# Reshaping an antibody against a winged helix regulator

The surface this antibody covers runs from a helical face, across short strands and loops, to an acidic tail. It belongs to a winged helix-turn-helix transcriptional regulator from the TACK group. All structures and binding outcomes here are computed, not measured.

Target: MVKLNKTDEKIVNTLKEAKKALTLQELADLTGEPSKKIFRSLRKLFENEIVSTQARKYSLLFEDLKAIKTKLASKGEEPDV

Starting antibody Fv: VH: QVQLVQSGAEVKKPGSSVKVSCKASGGSINHFAVSWVRQAPGQGLEWMGWIVPGFGTTNYAQKFQGRVIITADESSNTAYMELNSLKSEDTAVYYCAKGRPKLIDPFKVRLGTPLSIWGQGTMVTVSS VL: DIVLTQTPLSLPVSLGDQASISCRSSQSLLDSDGNNLLHWYLQKPGQSPKLLIYKGSKRVSGVPDRFSGSGSGTDFTLKISRVEAEDLGVYFCSQSLEGSPVTFGAGTKLELK

Numbering is sequential along each chain. Antibody residues are marked VH or VL, and unmarked ones belong to the target. Each design modifies the baseline, the best design so far.

## 1. What do VH histidine 31 to arginine and leucine 103 to glutamate do?

Predicted binding is weaker. VH His31 in CDR-H1 originally rests against Glu49 and Leu61, and VH Leu103 in CDR-H3 against the helical residues Phe39, Arg43 and Phe46. The variant has no reliable pose, but a charge plausibly suits those aromatic rings poorly.

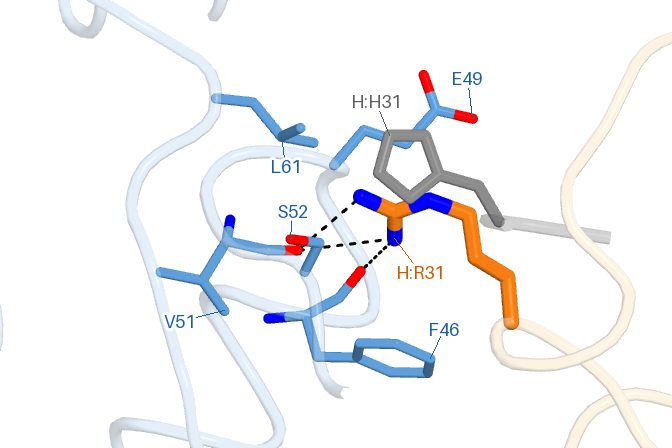
VH histidine 31 to arginine near Glu49 and Leu61, with the old side chain gray, the new orange and target residues blue. In every panel, a dashed line is a polar contact in that particular model; the discussion ignores those that don't recur across predictions.

## 2. How about VH leucine 103 to isoleucine and threonine 113 to lysine?

The design ranks about the same, so the baseline stays. VH Ile103, similarly sized and hydrophobic, keeps leucine's partners and adds a backbone hydrogen bond to Arg43. VH Lys113 only grazes the tail, while VL Lys58 loses its salt bridge to Asp80.

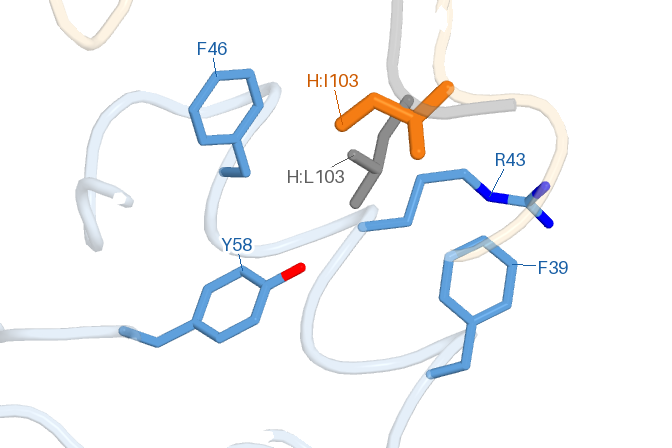
VH leucine 103 to isoleucine beside Phe39, Arg43 and Phe46.

## 3. What follows from VH phenylalanine 55 to leucine and leucine 103 to aspartate?

The pair is predicted to weaken binding. Both original residues touch Phe46, and VH Phe55 in CDR-H2 also meets Thr53. No dependable pose emerges, perhaps because Phe46 loses hydrophobic cover from both loops.

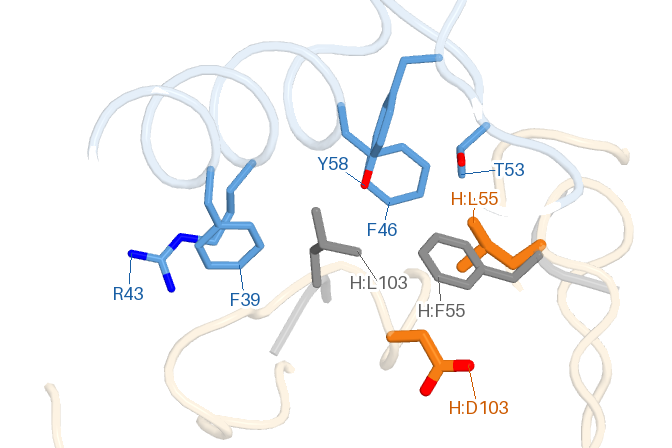
Both substitutions overlaid on the earlier pose, near Phe39, Phe46 and Thr53.

## 4. What about VH glycine 54 to histidine with VL tyrosine 54 to alanine?

This design ranks worse. In the baseline, VH Gly54 makes a backbone-to-backbone hydrogen bond with Gln54, and the framework residue VL Tyr54 lies against Asp80 and Val81. Crowding the strand or uncovering the tail could be responsible, but the new pose is uncertain.

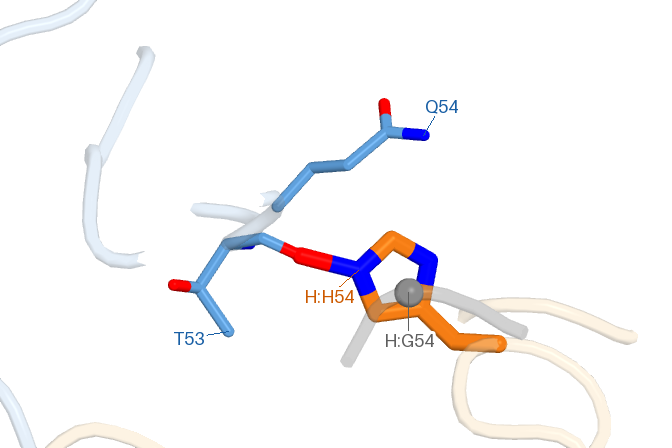
VH glycine 54 to histidine near Thr53 and Gln54.

## 5. How do VH leucine 103 to aspartate and phenylalanine 107 to tryptophan fare?

They are predicted to weaken binding. The larger ring replaces one that leans on Arg56, and the model cannot place the antibody confidently. With a different partner giving a similar result, suspicion falls on the acid at VH 103.

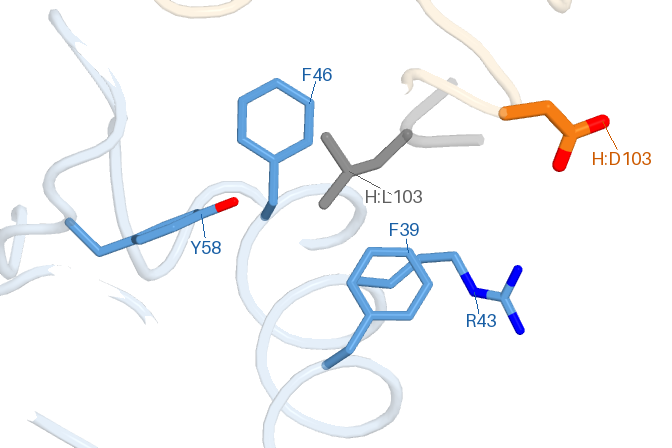
VH leucine 103 to aspartate overlaid on the earlier pose, near Phe39, Arg43 and Phe46.

## 6. What do VH histidine 31 to asparagine and glycine 99 to alanine do?

This design is predicted to bind much more tightly and becomes the baseline. Where histidine only packed, VH Asn31 hydrogen-bonds to Ser52 and the backbones of Phe46 and Val51. Its compact amide, both donor and acceptor, seems well matched to this junction of helix and strand.

VH Ala99 makes no lasting contact, though it could contribute by shaping CDR-H3. VH Arg100 gains a salt bridge to Asp80 as VL Lys58 loses one.

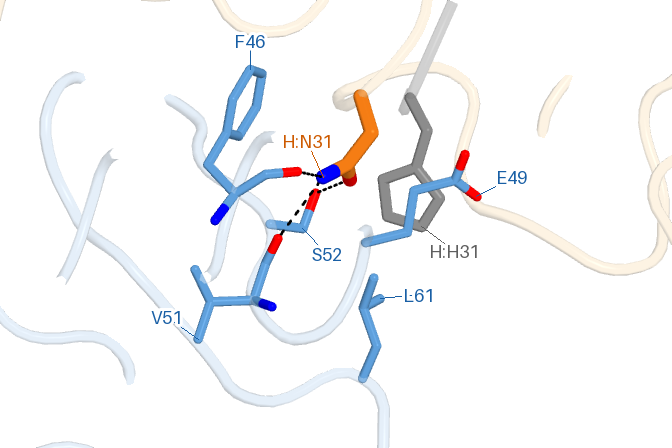
VH histidine 31 to asparagine among Phe46, Val51 and Ser52.

## 7. How about VH asparagine 30 to serine and asparagine 31 to tyrosine?

Predicted binding is much weaker, with no trustworthy pose. VH Asn30 only brushes the target in the baseline, so replacing the hydrogen-bonding amide of VH Asn31 with a bulky ring is the likelier cause.

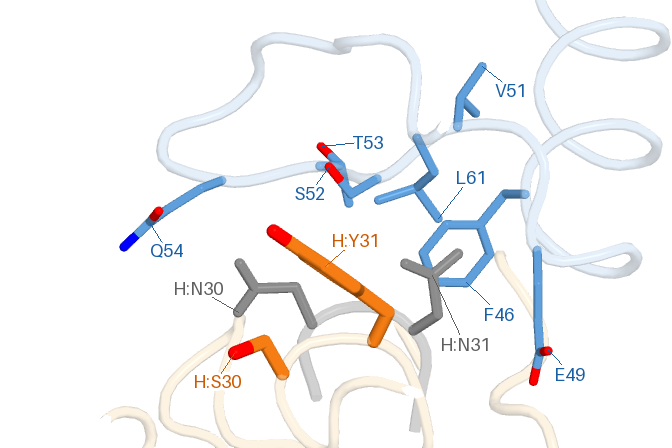
Both substitutions near Phe46, Val51, Ser52 and Thr53.

## 8. What comes of VH proline 101 to tyrosine and leucine 103 to asparagine?

The design ranks far worse. Baseline VH Pro101 sits against Phe46, and VH Leu103 against Phe39 and Arg43. The variant's placement is unresolved; a more flexible loop or a polar group on the aromatic patch could each be costly.

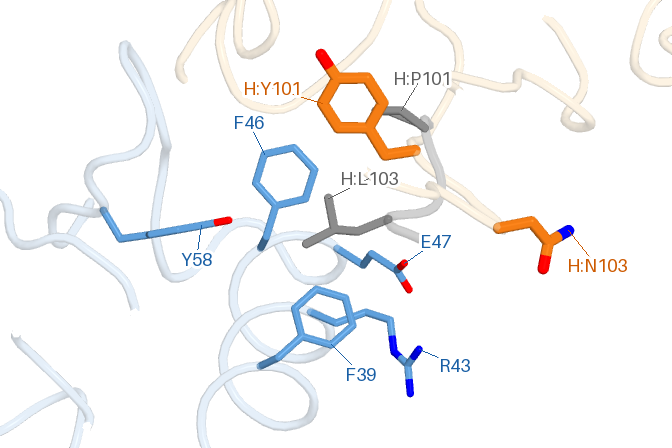
Both substitutions overlaid on the earlier pose, near Phe39, Arg43 and Phe46.

## 9. What about VH proline 114 to serine with VL serine 61 to isoleucine?

Predicted binding is much weaker. VL Ile61 in CDR-L2 goes beyond serine's light touch on Pro79 to lie along Glu77, Glu78 and Pro79. However, VH Ser114 lacks proline's contact with Val81, and VH Arg100 stops packing there too. Covering that valine may matter more than adding hydrophobic bulk beside acids.

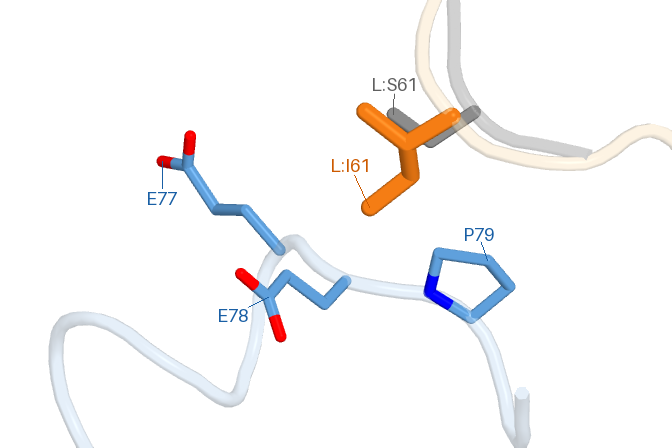
VL serine 61 to isoleucine beside Glu77, Glu78 and Pro79.

## 10. How do VH isoleucine 104 to phenylalanine and proline 114 to arginine fare?

They rank far worse and yield no convincing pose. VH Ile104 only skims Phe39 in the baseline. Losing VH Pro114 again suggests that its rigidity or its fit against Val81 matters, although the added ring could also interfere.

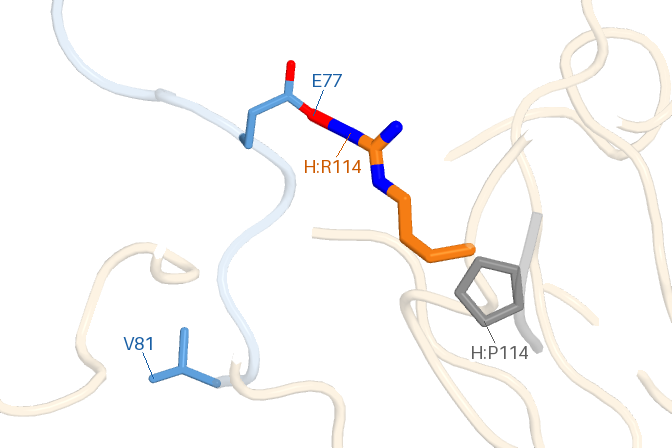
VH proline 114 to arginine near Glu77 and Val81.

## 11. What do VH glycine 54 to leucine and proline 101 to threonine do?

The design is predicted to bind more weakly. VH Leu54 reaches Phe46 and Thr53, but VH Phe55 loses those same contacts, apparently displaced. VH Thr101 meets Phe46 only lightly, unlike proline. VH Lys98 gains a salt bridge to Glu78, while VH Arg100 loses its bridge to Asp80.

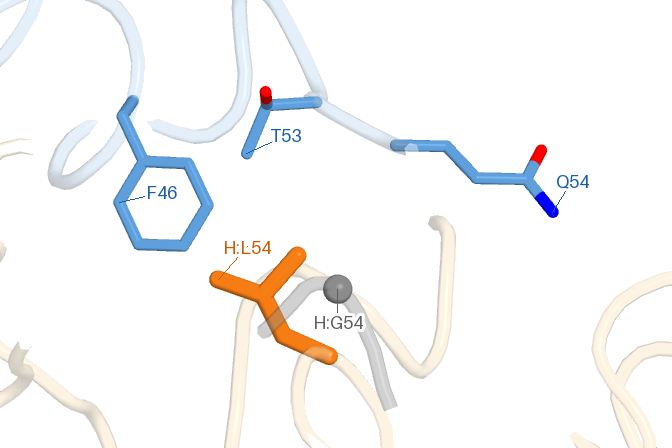
VH glycine 54 to leucine near Phe46, Thr53 and Gln54.

## 12. How about VH lysine 102 to histidine and leucine 103 to tryptophan?

Predicted binding is much weaker. VH Trp103 covers more of the target, reaching Leu42, Phe46 and Tyr58 as well as Phe39 and Arg43. Yet VH His102 drops lysine's salt bridge to Asp80, and VH Lys98 loses its bridge to Glu49. Those losses may outweigh the packing and a new bridge from VH Arg100 to Glu47.

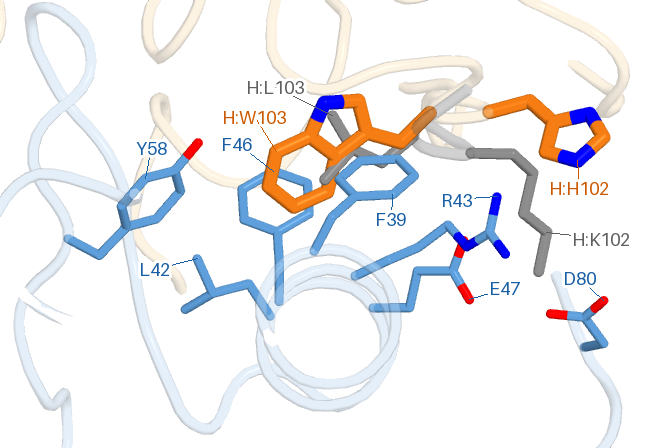
Both substitutions with Phe39, Phe46, Tyr58 and Asp80.

## 13. What follows from VH arginine 100 to serine and leucine 103 to alanine?

The pair ranks far worse, without a credible pose. Baseline VH Arg100 pairs with Glu49 and Asp80, bonds to the Glu47 backbone and touches Val81. Shortening both residues probably leaves CDR-H3 with too little reach toward either tail or helix.

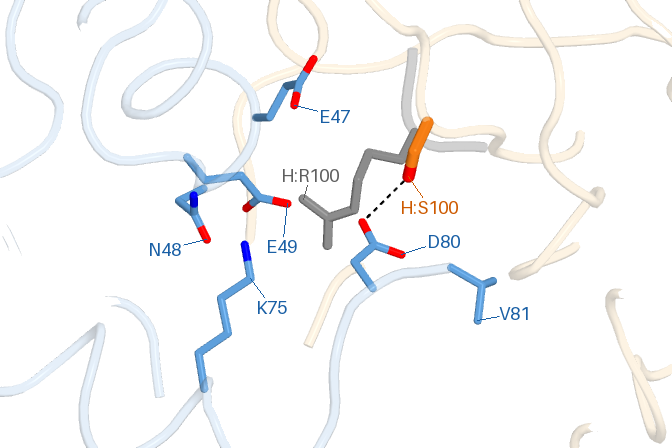
VH arginine 100 to serine near Glu47, Glu49, Asp80 and Val81.

## 14. What about VH serine 28 to phenylalanine and threonine 57 to serine?

Predicted binding is stronger, and both substitutions carry forward. VH Phe28 trades serine's hydrogen bond with Ser52 for packing against Ser52 and Leu61, plausibly shielding that hydrophobic leucine. VH position 57 makes no stable contact before or after. VH Asn30 gains a hydrogen bond to the Thr53 backbone, while VH Arg100 loses its bridge to Asp80.

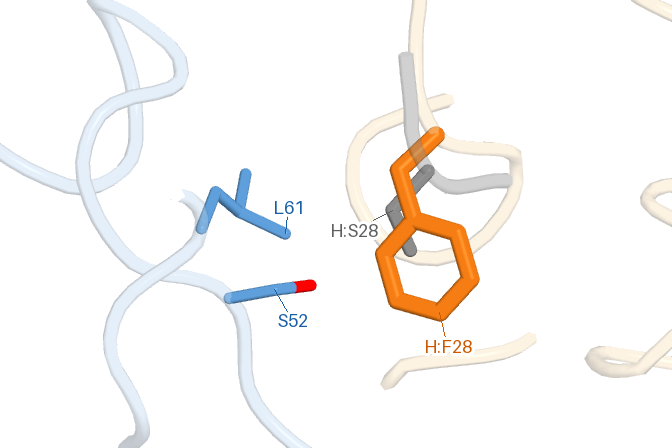
VH serine 28 to phenylalanine beside Ser52 and Leu61.

## 15. How do VH phenylalanine 55 to leucine and arginine 100 to glycine fare?

They are predicted to weaken binding sharply, and the pose is indeterminate. Glycine cannot reach Glu78 and Val81 as arginine does in this baseline, and leucine offers Phe46 and Thr53 less surface than a ring. Either could contribute.

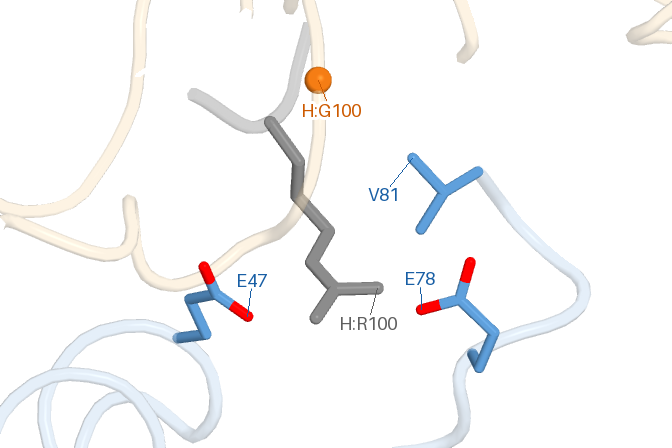
VH arginine 100 to glycine overlaid on the earlier pose, near Glu47, Glu78 and Val81.

## 16. What do VH phenylalanine 32 to tyrosine and VL tyrosine 54 to asparagine do?

This design ranks better and becomes the baseline. Phenylalanine hardly meets Glu49, whereas VH Tyr32 lies against it and forms a hydrogen bond, as its added hydroxyl allows. VL Asn54 keeps Val81 but gives up Pro79. VH Arg100 regains Asp80, and VH Ser116 bonds to the Val81 backbone. Both substitutions may contribute.

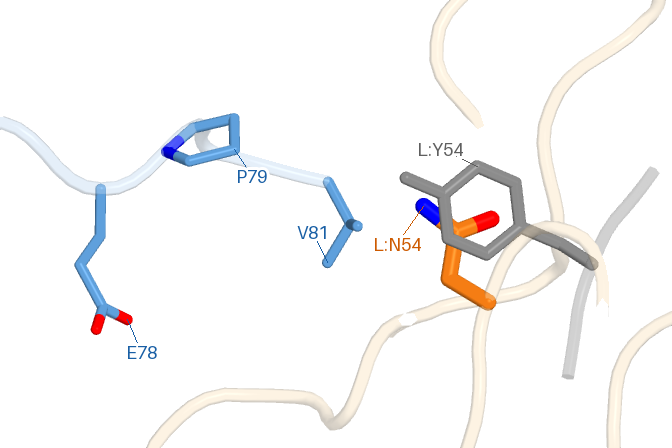
VL tyrosine 54 to asparagine near Glu78, Pro79 and Val81.

## 17. How about VH asparagine 31 to tyrosine and tyrosine 32 to phenylalanine?

Predicted binding is much weaker, with no clear pose. The pair removes the amide that bonds around Ser52 and the hydroxyl facing Glu49. Earlier baselines accommodate VH Phe32, so VH Tyr31 is again the main suspect.

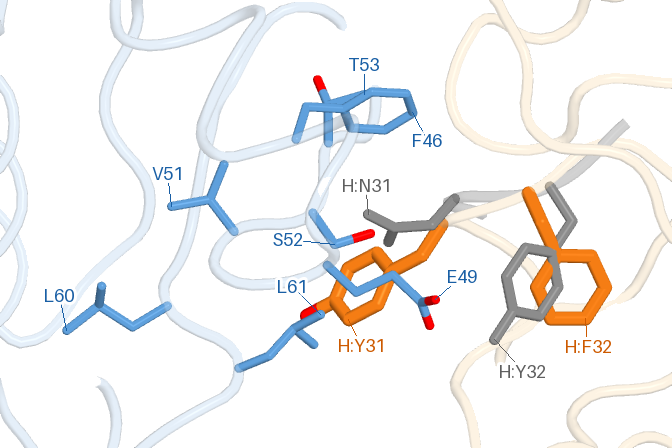
Both substitutions overlaid on the earlier pose, near Phe46, Glu49, Val51 and Ser52.

## 18. What comes of VH arginine 100 to methionine and phenylalanine 107 to glutamine?

Predicted binding is essentially unchanged, so the baseline stays. VH Met100 gives up salt bridges to Glu49 and Asp80 but lies against Glu47, Glu49 and Val81, suggesting that length may matter more here than charge. VH Gln107 still meets Arg56, though VH Leu103 loses contact with Phe46.

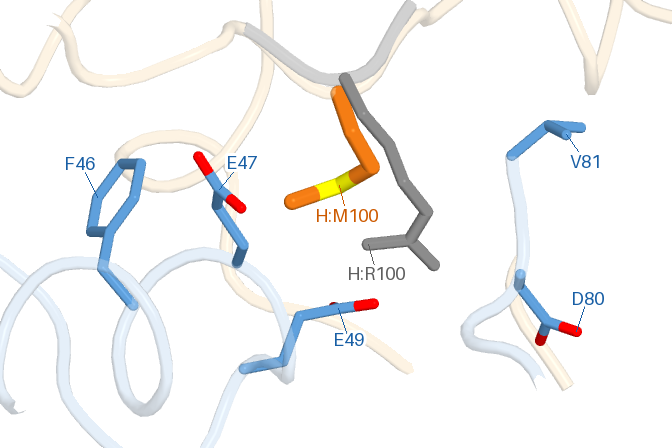
VH arginine 100 to methionine among Glu47, Glu49 and Val81.

## What does this target want from a binder?

The best overall is design 16, predicted to bind much more tightly than the start, with a confidently modelled interface. It carries VH Phe28, Asn31, Tyr32, Ser57 and Ala99, plus VL Asn54.

Final sequence: VH: QVQLVQSGAEVKKPGSSVKVSCKASGGFINNYAVSWVRQAPGQGLEWMGWIVPGFGSTNYAQKFQGRVIITADESSNTAYMELNSLKSEDTAVYYCAKARPKLIDPFKVRLGTPLSIWGQGTMVTVSS VL: DIVLTQTPLSLPVSLGDQASISCRSSQSLLDSDGNNLLHWYLQKPGQSPKLLINKGSKRVSGVPDRFSGSGSGTDFTLKISRVEAEDLGVYFCSQSLEGSPVTFGAGTKLELK

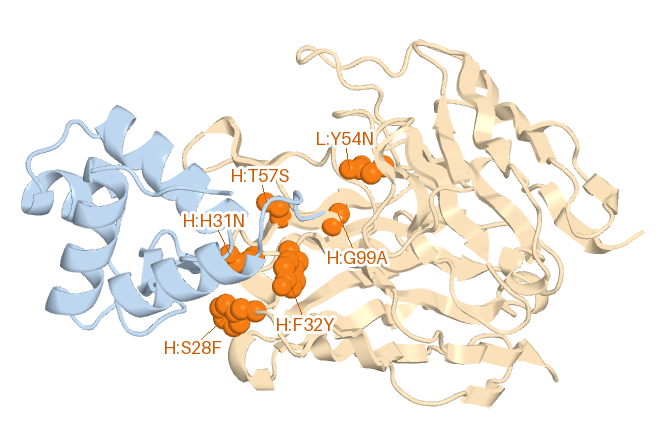
The final complex, with the target pale blue, the binder pale orange and changed side chains as orange spheres.

Because substitutions come in pairs, individual preferences remain inferences. In CDR-H1, the predictions favor a compact amide at VH 31 for Ser52 and the nearby backbone, an aromatic ring at VH 28 over Leu61, and a tyrosine at VH 32 for Glu49.

Over Phe39 and Phe46, they favor keeping VH Phe55 and Pro101, with a medium, branched hydrophobic residue at VH 103. Toward Glu49 and the tail, they favor a long side chain at VH 100 and keeping VH Lys102 and Pro114.

They argue against bulk at VH 31 or VH 54, short residues at VH 100, and polar, tiny or oversized residues at VH 103.